The target is a STAS domain-containing protein from Pontibacterium, possibly just one domain of it.

Target sequence: MREFNLPESCTVVSVRGLHRQLTELAASQSDVSLNASNVTAIDAASLQTLTAFIIAQNQSGKKTIWTGCSATFTDAVSLLGLKEQLGLL

Starting nanobody, numbered sequentially along the chain: QVQLAESGGGLVQAGGSLRLSCAASGRTSSTKAMGWFRQAPGKERDFVAGILWSSGFTYYADSVKGRFTITRDNYKNTLYLQMDSLKPEDTAVYYCKGAVDLGSGNDYEDVWGQGTLVTVSS

Backbone model:
Amino acid sequence: MREFNLPESCTVVSVRGLHRQLTELAASQSDVSLNASNVTAIDAASLQTLTAFIIAQNQSGKKTIWTGCSATFTDAVSLLGLKEQLGLL
Amino acid sequence: QVQLAESGGGLVQAGGSLRLSCAASGRTSSTKAMGWFRQAPGKERDFVAGILWSSGFTYYADSVKGRFTITRDNYKNTLYLQMDSLKPEDTAVYYCKGAVDLGSGNDYEDVWGQGTLVTVSS
């Protein structure tokens, strides 16, 4: 299982890097653990990128689990109604 | 245990402005984020704007960016949406939403207001 730690700031400035890293993870064809414990800022584009990654992993039969979520991350996910899509039920 | 009441809707001409208010009451300390959604006739309810309560970080749909401004009054537990440069396409029922922590930090409930109608005439 590959481990991925989300950066402290997941905003438009960093979203291209996040997309590339998640694309590489998807190509590895591995189960993935995601850690959002250090996230202090996250925008809608970054959440959309994560959602697309998790959808792609599910379609390939790969597991994705969350090992931690900051309060900022949880609040944003709840506000935007993405809990189910991100597997945070 | 959290109730939301919207106000400020009405009829306005294109290019005009309105300010929506959403007053939260009850166990307001449990509300972690608040936002506005809208539903035009025959359409699904779409996200408009939102704010994380403690940090003040804001979110906007692309269609309203630069025209709408979300703000909050932490003392009054009230969310505002200033809507400027209104277009007929903004016509919808606007709903206030609260993301309420049920006490575990993982178990959030959505709380919705009853909606306020905004009509923008050309």
């Amino acid at each position: 299982m590959r481990e991925f730690n989300l950066p402290e700031s997941c905003t438009v400035v960093s979203v291209r890097g996040l997309h590339r890293q998640l694309t590489e993870l998807a190509a590895s064809q591995s189960d993935v653990s995601l850690n959002a414990s250090n996230v202090t800022a996250i925008d809608a584009a970054s959440l959309q990128t994560l959602t697309a990654f998790i959808i792609a992993q599910n379609q390939s039969g790969k597991k994705t689990i969350w090992t931690g979520c900051s309060a900022t991350f949880t609040d944003a996910v709840s506000l935007l109604g993405l809990k189910e899509q991100l597997g945070l039920l | 245990q959290v109730q939301l009441a919207e106000s400020g809707g009405g009829l306005v001409q294109a290019g005009g402005s309105l300010r929506l208010s959403c007053a939260a009451s009850g166990r307001t300390s449990s509300t972690k984020a608040m936002g506005w959604f809208r539903q035009a006739p025959g359409k699904e309810r779409d996200f408009v704007a939102g704010i994380l309560w403690s940090s003040g970080f804001t979110y906007y749909a692309d269609s309203v960016k630069g025209r709408f401004t979300i703000t909050r009054d932490n003392y009054k537990n009230t969310l505002y949406l200033q809507m400027d440069s209104l277009k007929p396409e903004d016509t919808a029922v606007y709903y206030c939403k609260g993301a309420v922590d049920l006490g575990s930090g993982n178990d959030y409930e959505d709380v919705w207001g009853q909606g306020t109608l905004v009509t923008v005439s050309s």

All structures and binding outcomes here come from computer predictions rather than measurements.

## Step 1: D107E and Y108F

In the binder's CDR3, D107 has no stable contact, while Y108 rests against target T74, D75 and S78 and hydrogen-bonds to D75. Which direction does predicted binding move with D107E and Y108F?

Downward, and no reliable binding pose emerges. Phenylalanine lacks the hydroxyl that probably engages D75, though D107E may share the blame. The starting design remains the parent sequence, the best so far.

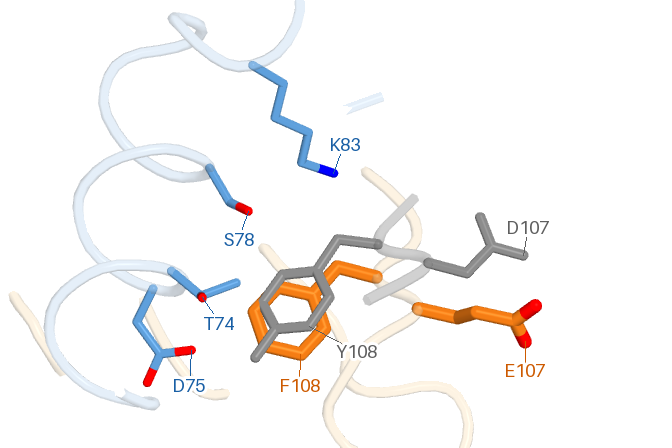
Y108F and D107E near target T74, D75, S78 and K83, with old side chains gray, new ones orange and target residues blue. These views use one predicted model apiece and draw its polar contacts as dashes; the text goes by what most predictions agree on, which may be fewer bonds.

## Step 2: A33T and I51Y

Binder A33 in CDR1 sits against target L79, which I51 in CDR2 only grazes. Is it correct that the A33T/I51Y variant is predicted to outperform the parent sequence?

Incorrect; it underperforms and cannot be placed with confidence. Both replacements add bulk and a hydroxyl, so either might disturb the fit around the leucine.

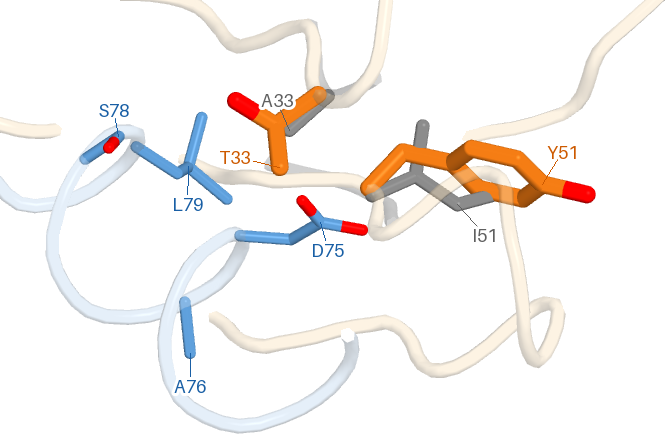
A33T and I51Y, overlaid on the earlier pose, near target D75, A76, S78 and L79.

## Step 3: G35Q

Binder G35 in CDR1 lies just within reach of target L79. Could G35Q give a tighter predicted hold?

No, a looser one, with no dependable pose. Glycine has no side chain, and the space it leaves probably cannot accommodate a long, polar glutamine.

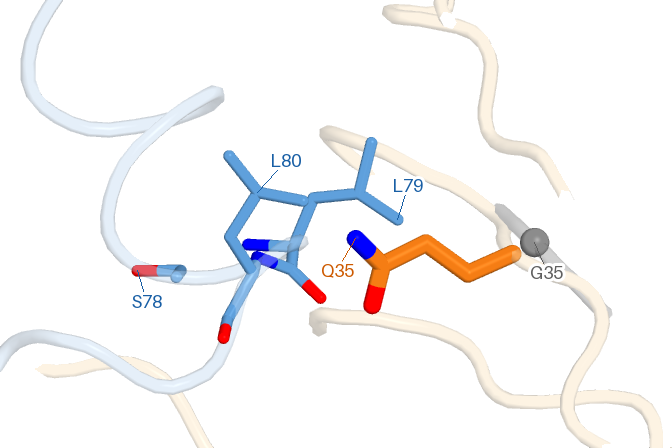
G35Q, overlaid on the earlier pose, near target S78, L79 and L80.

## Step 4: I51F and Y108P

Binder I51 skims target L79, and Y108 contacts T74, D75 and S78. True or false: I51F with Y108P changes predicted binding very little.

False; binding deteriorates and the pose becomes uncertain. Proline removes the aromatic ring and hydroxyl and constrains the loop, but the larger residue at 51 could also be responsible.

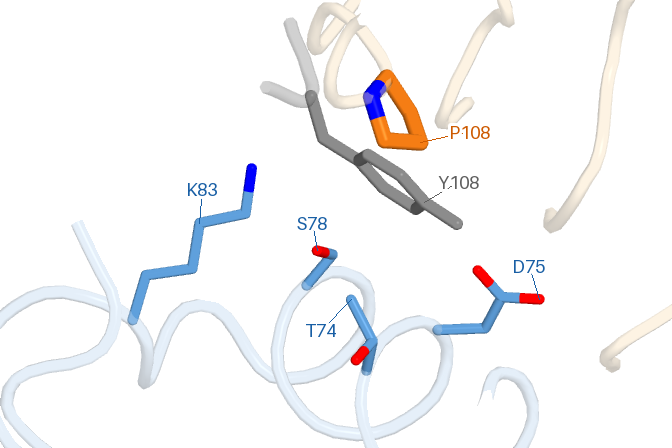
Y108P near target T74, D75, S78 and K83.

## Step 5: K32R and F57R

Binder K32 in CDR1 brushes target D75, and F57 in CDR2 leans on I42. How does the K32R/F57R variant compare with the parent sequence in predicted affinity?

It outperforms it by a wide margin and becomes the new parent sequence. R32 lies against D75 and forms a salt bridge with it, R57 only grazes A41 and I42, and binder framework residue F47 gains contact with L79. Arginine's broad, charged tip suits a carboxylate, making the salt bridge a plausible cause, although the two replacements are not separated.

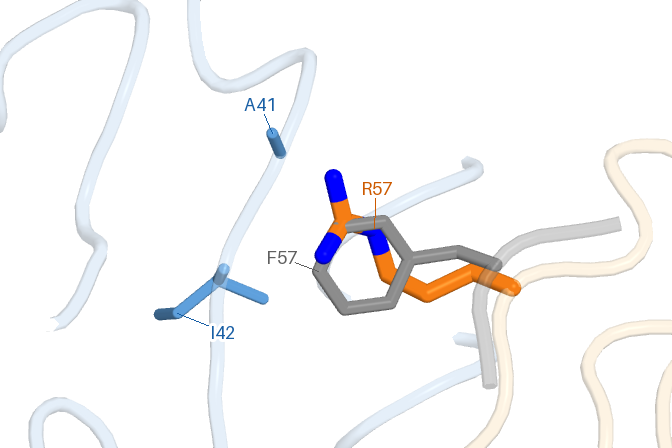
F57R near target A41 and I42.

## Step 6: R32F and N106G

Binder R32 pairs with target D75, while N106 in CDR3 lightly touches T74. Which direction does predicted binding move with R32F and N106G?

Sharply downward, leaving no trustworthy pose. Phenylalanine cannot form a salt bridge, and glycine may also loosen CDR3.

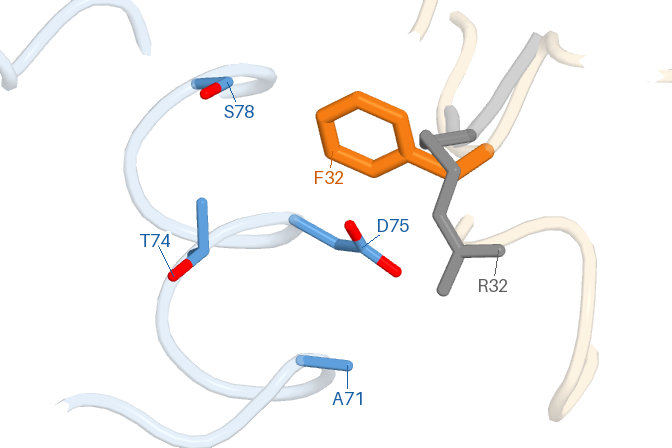
R32F, overlaid on the earlier pose, near target A71, T74, D75 and S78.

## Step 7: S54R and R57Y

In the binder's CDR2, S54 grazes target D75, and R57 skims A41 and I42. Is it correct that S54R with R57Y is predicted to outperform the parent sequence?

Incorrect; it underperforms. R54 finds no lasting partner, Y57 settles against D43, and binder F47 loses its contact with L79. A positive charge near D75 apparently guarantees nothing, and arginine may suit the vicinity of acidic D43 better than tyrosine does.

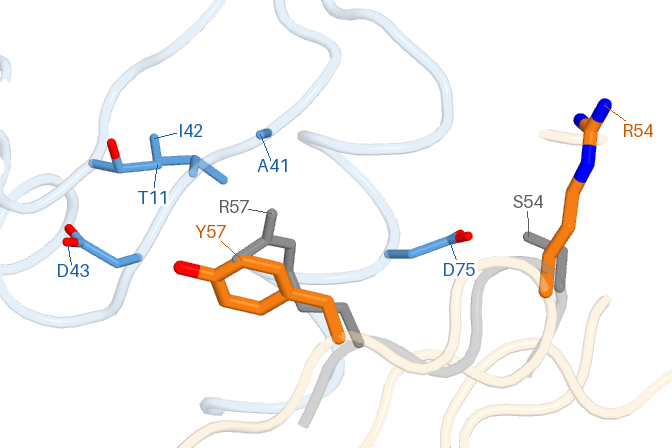
R57Y and S54R near target T11, A41, I42, D43 and D75.

## Step 8: M34F

Binder M34 in CDR1 has only marginal contact with target L79. Could M34F tighten the predicted hold?

No, the hold is much looser, and the binder has no convincing placement. This position usually points into a nanobody's core, so a rigid ring may distort the neighboring binding surface.

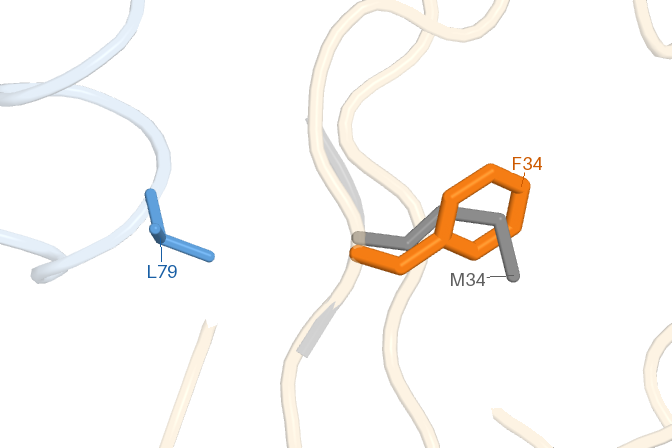
M34F near target L79.

## Step 9: L52F and Y108R

Binder L52 in CDR2 nestles against target D75, A76 and L79. Y108 keeps its earlier contacts and also has a backbone hydrogen bond with K83. True or false: L52F with Y108R changes predicted binding very little.

False; binding deteriorates greatly, with no reliable pose. Phenylalanine may not fit leucine's space, and arginine may be a poor substitute for tyrosine's flat ring, even beside D75.

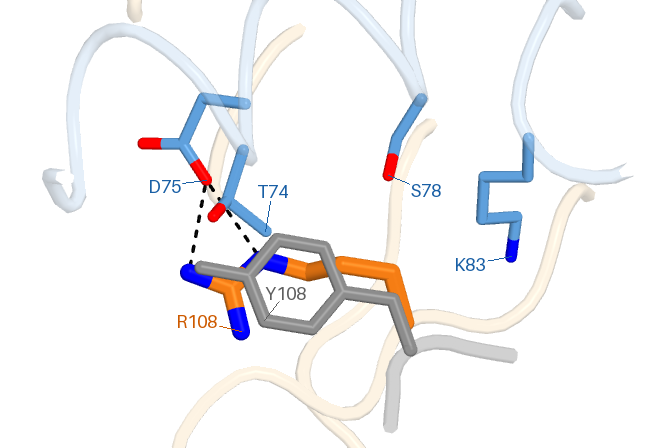
Y108R near target T74, D75, S78 and K83.

## Step 10: T31I and S104R

Neither binder T31 in CDR1 nor S104 in CDR3 touches the target consistently. How does the T31I/S104R variant compare with the parent sequence in predicted affinity?

It outperforms it, and both replacements carry forward. Neither new residue makes a stable contact, so the contacts do not explain the gain.

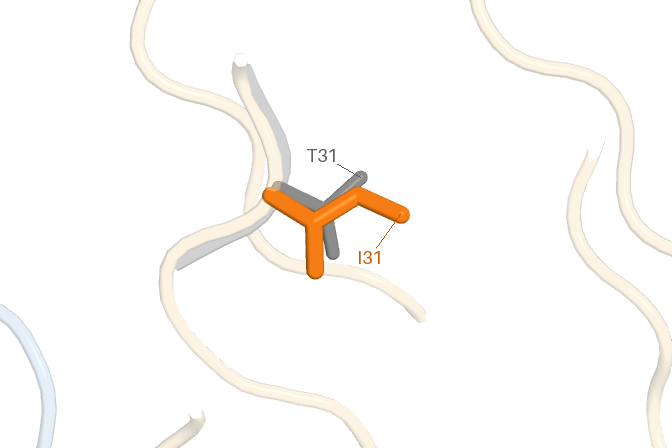
T31I, with no target residue close enough to draw.

## Step 11: A33S and R57T

Binder A33 sits against target L79, and in the current model R57 hydrogen-bonds to the backbone of I42. Which direction does predicted binding move with A33S and R57T?

Steeply downward. S33 still meets L79, but T57 has no stable contact, and binder Y108 loses its backbone hydrogen bond with K83. Threonine may be too short to stand in for arginine, and serine's polarity may suit the leucine poorly.

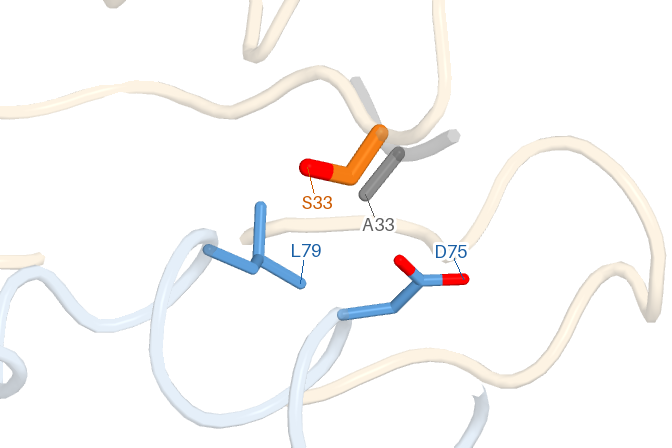
A33S near target D75 and L79.

## Step 12: G35F and L52V

Binder G35 borders target L79, while L52 contacts D75, A76 and L79. Is it correct that G35F with L52V is predicted to outperform the parent sequence?

Incorrect; it underperforms badly and yields no dependable pose. Crowding at 35 would agree with the G35Q result, though the shorter valine could also leave a gap at 52.

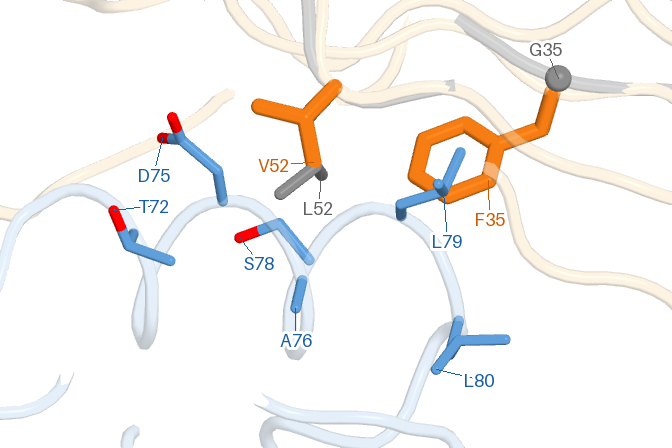
L52V and G35F, overlaid on the earlier pose, near target T72, D75, A76, S78, L79 and L80.

## Step 13: W53V

Binder W53 in CDR2 has no lasting target contact. Could W53V give a tighter predicted hold?

No, the hold stays similar, and the parent sequence is kept. V53 also stays clear of the target, which probably explains the tolerance. Elsewhere, binder K97 gains a hydrogen bond to the L79 backbone and A99 settles against S78, without a clear benefit.

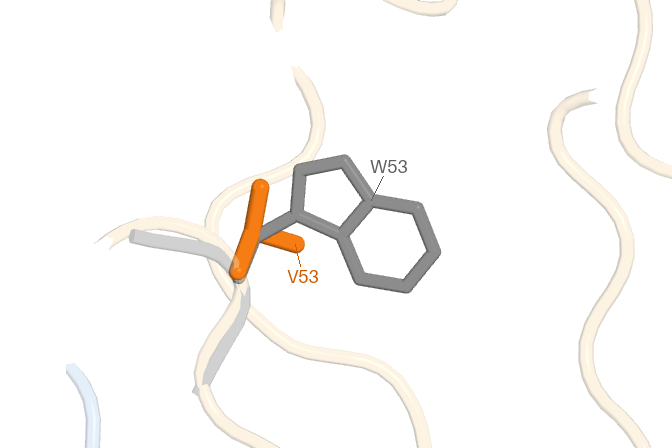
W53V, with no target residue near enough to show.

## Step 14: A99V

In the parent sequence, A99 in CDR3 only brushes target S78. True or false: A99V changes predicted binding very little.

False; binding improves, and V99 joins the parent sequence. Valine presses against both S78 and L79, its two extra methyl groups probably filling spare room. Binder Y59 gains contact with A44, while the F47 contact with L79 and the Y108 backbone bond with K83 disappear.

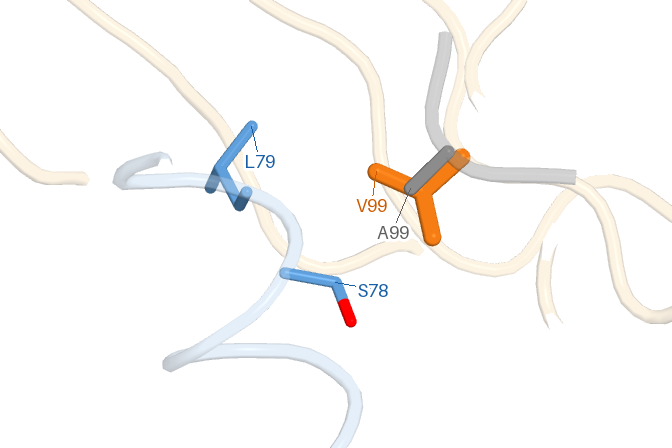
A99V near target S78 and L79.

## Step 15: R32K and G105P

Binder R32 forms its salt bridge with target D75, whereas G105 in CDR3 has no regular partner. How does the R32K/G105P variant compare with the parent sequence in predicted affinity?

It falls short. K32 still lies against D75 but loses the salt bridge, P105 makes no stable contact, and binder R57 regains its hydrogen bond to the I42 backbone. Arginine's reach and shape seem to matter beyond its charge, although proline could also strain CDR3.

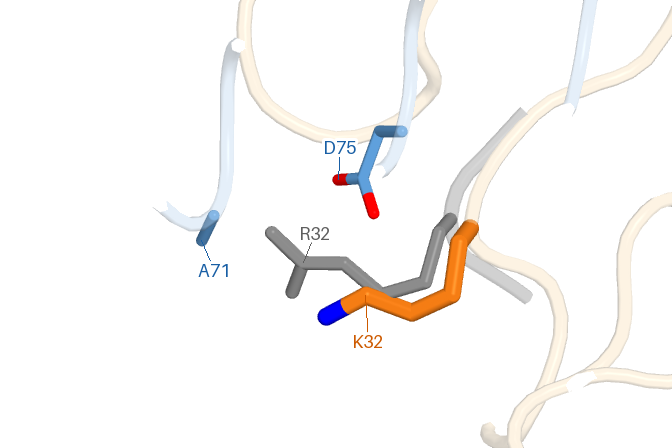
R32K near target A71 and D75.

## Step 16: G50D and Y59D

In the binder's CDR2, G50 grazes target L79. Y59 hydrogen-bonds to the I42 backbone and lies across D43, A44, L79 and L80. Which direction does predicted binding move with G50D and Y59D?

Far downward, with no credible pose. The pair removes a well-connected aromatic ring and puts negative charges near two leucines and acidic D43, all probably unfavorable.

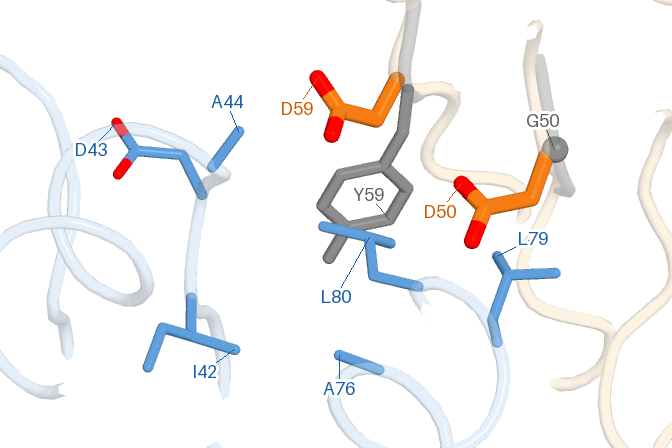
Y59D and G50D, overlaid on the earlier pose, near target I42, D43, A44, A76, L79 and L80.

## Step 17: W53V

With V99 now in place, binder W53 still lacks a stable contact. Is it correct that W53V is predicted to outperform this parent sequence?

Incorrect; performance is on par, so W53 stays. V53 again finds no partner, suggesting that this side chain contributes little. Binder R57 gains the hydrogen bond to the I42 backbone, while L52 loses contact with A76.

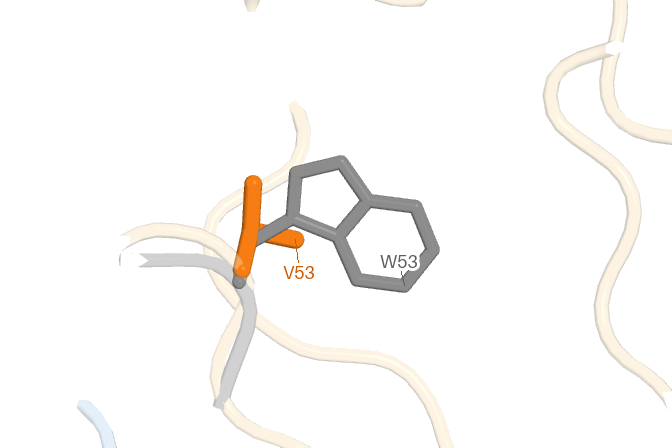
W53V, with no target residue within drawing range.

## What the predictions favor

The best design carries T31I, K32R, F57R, S104R and A99V. It is predicted to bind far better than the starting design, with moderate confidence in the modelled interface.

Final sequence: QVQLAESGGGLVQAGGSLRLSCAASGRTSSIRAMGWFRQAPGKERDFVAGILWSSGRTYYADSVKGRFTITRDNYKNTLYLQMDSLKPEDTAVYYCKGVVDLGRGNDYEDVWGQGTLVTVSS

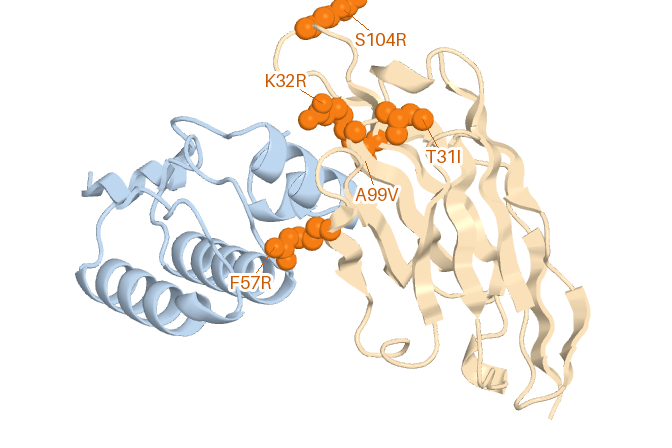
The final complex, with the target pale blue, the binder pale orange and side chains that differ from the start as orange spheres.

The predictions favor a close, largely nonpolar fit around target L79 and L80, supplied by binder A33, F47, L52, Y59 and V99. Valine at 99 is the only replacement that improves predicted binding when tested alone. Polar contacts surround this patch: R32 forms a salt bridge with target D75, Y108 hydrogen-bonds to D75, Y59 to the I42 backbone and K97 to the S78 backbone. This points to arginine at 32 and tyrosine at 59 and 108, though the evidence comes from paired replacements. Arginine also appears preferable at 57 despite its intermittent contact, while 53 accepts either tryptophan or valine.

The predictions argue against a side chain as large as glutamine at binder position 35 and against phenylalanine at 34. Less directly, they discourage aromatic residues at 51, hydroxyl-bearing residues at 33, resizing L52, and acidic residues at 50 and 59 beside the target's leucines.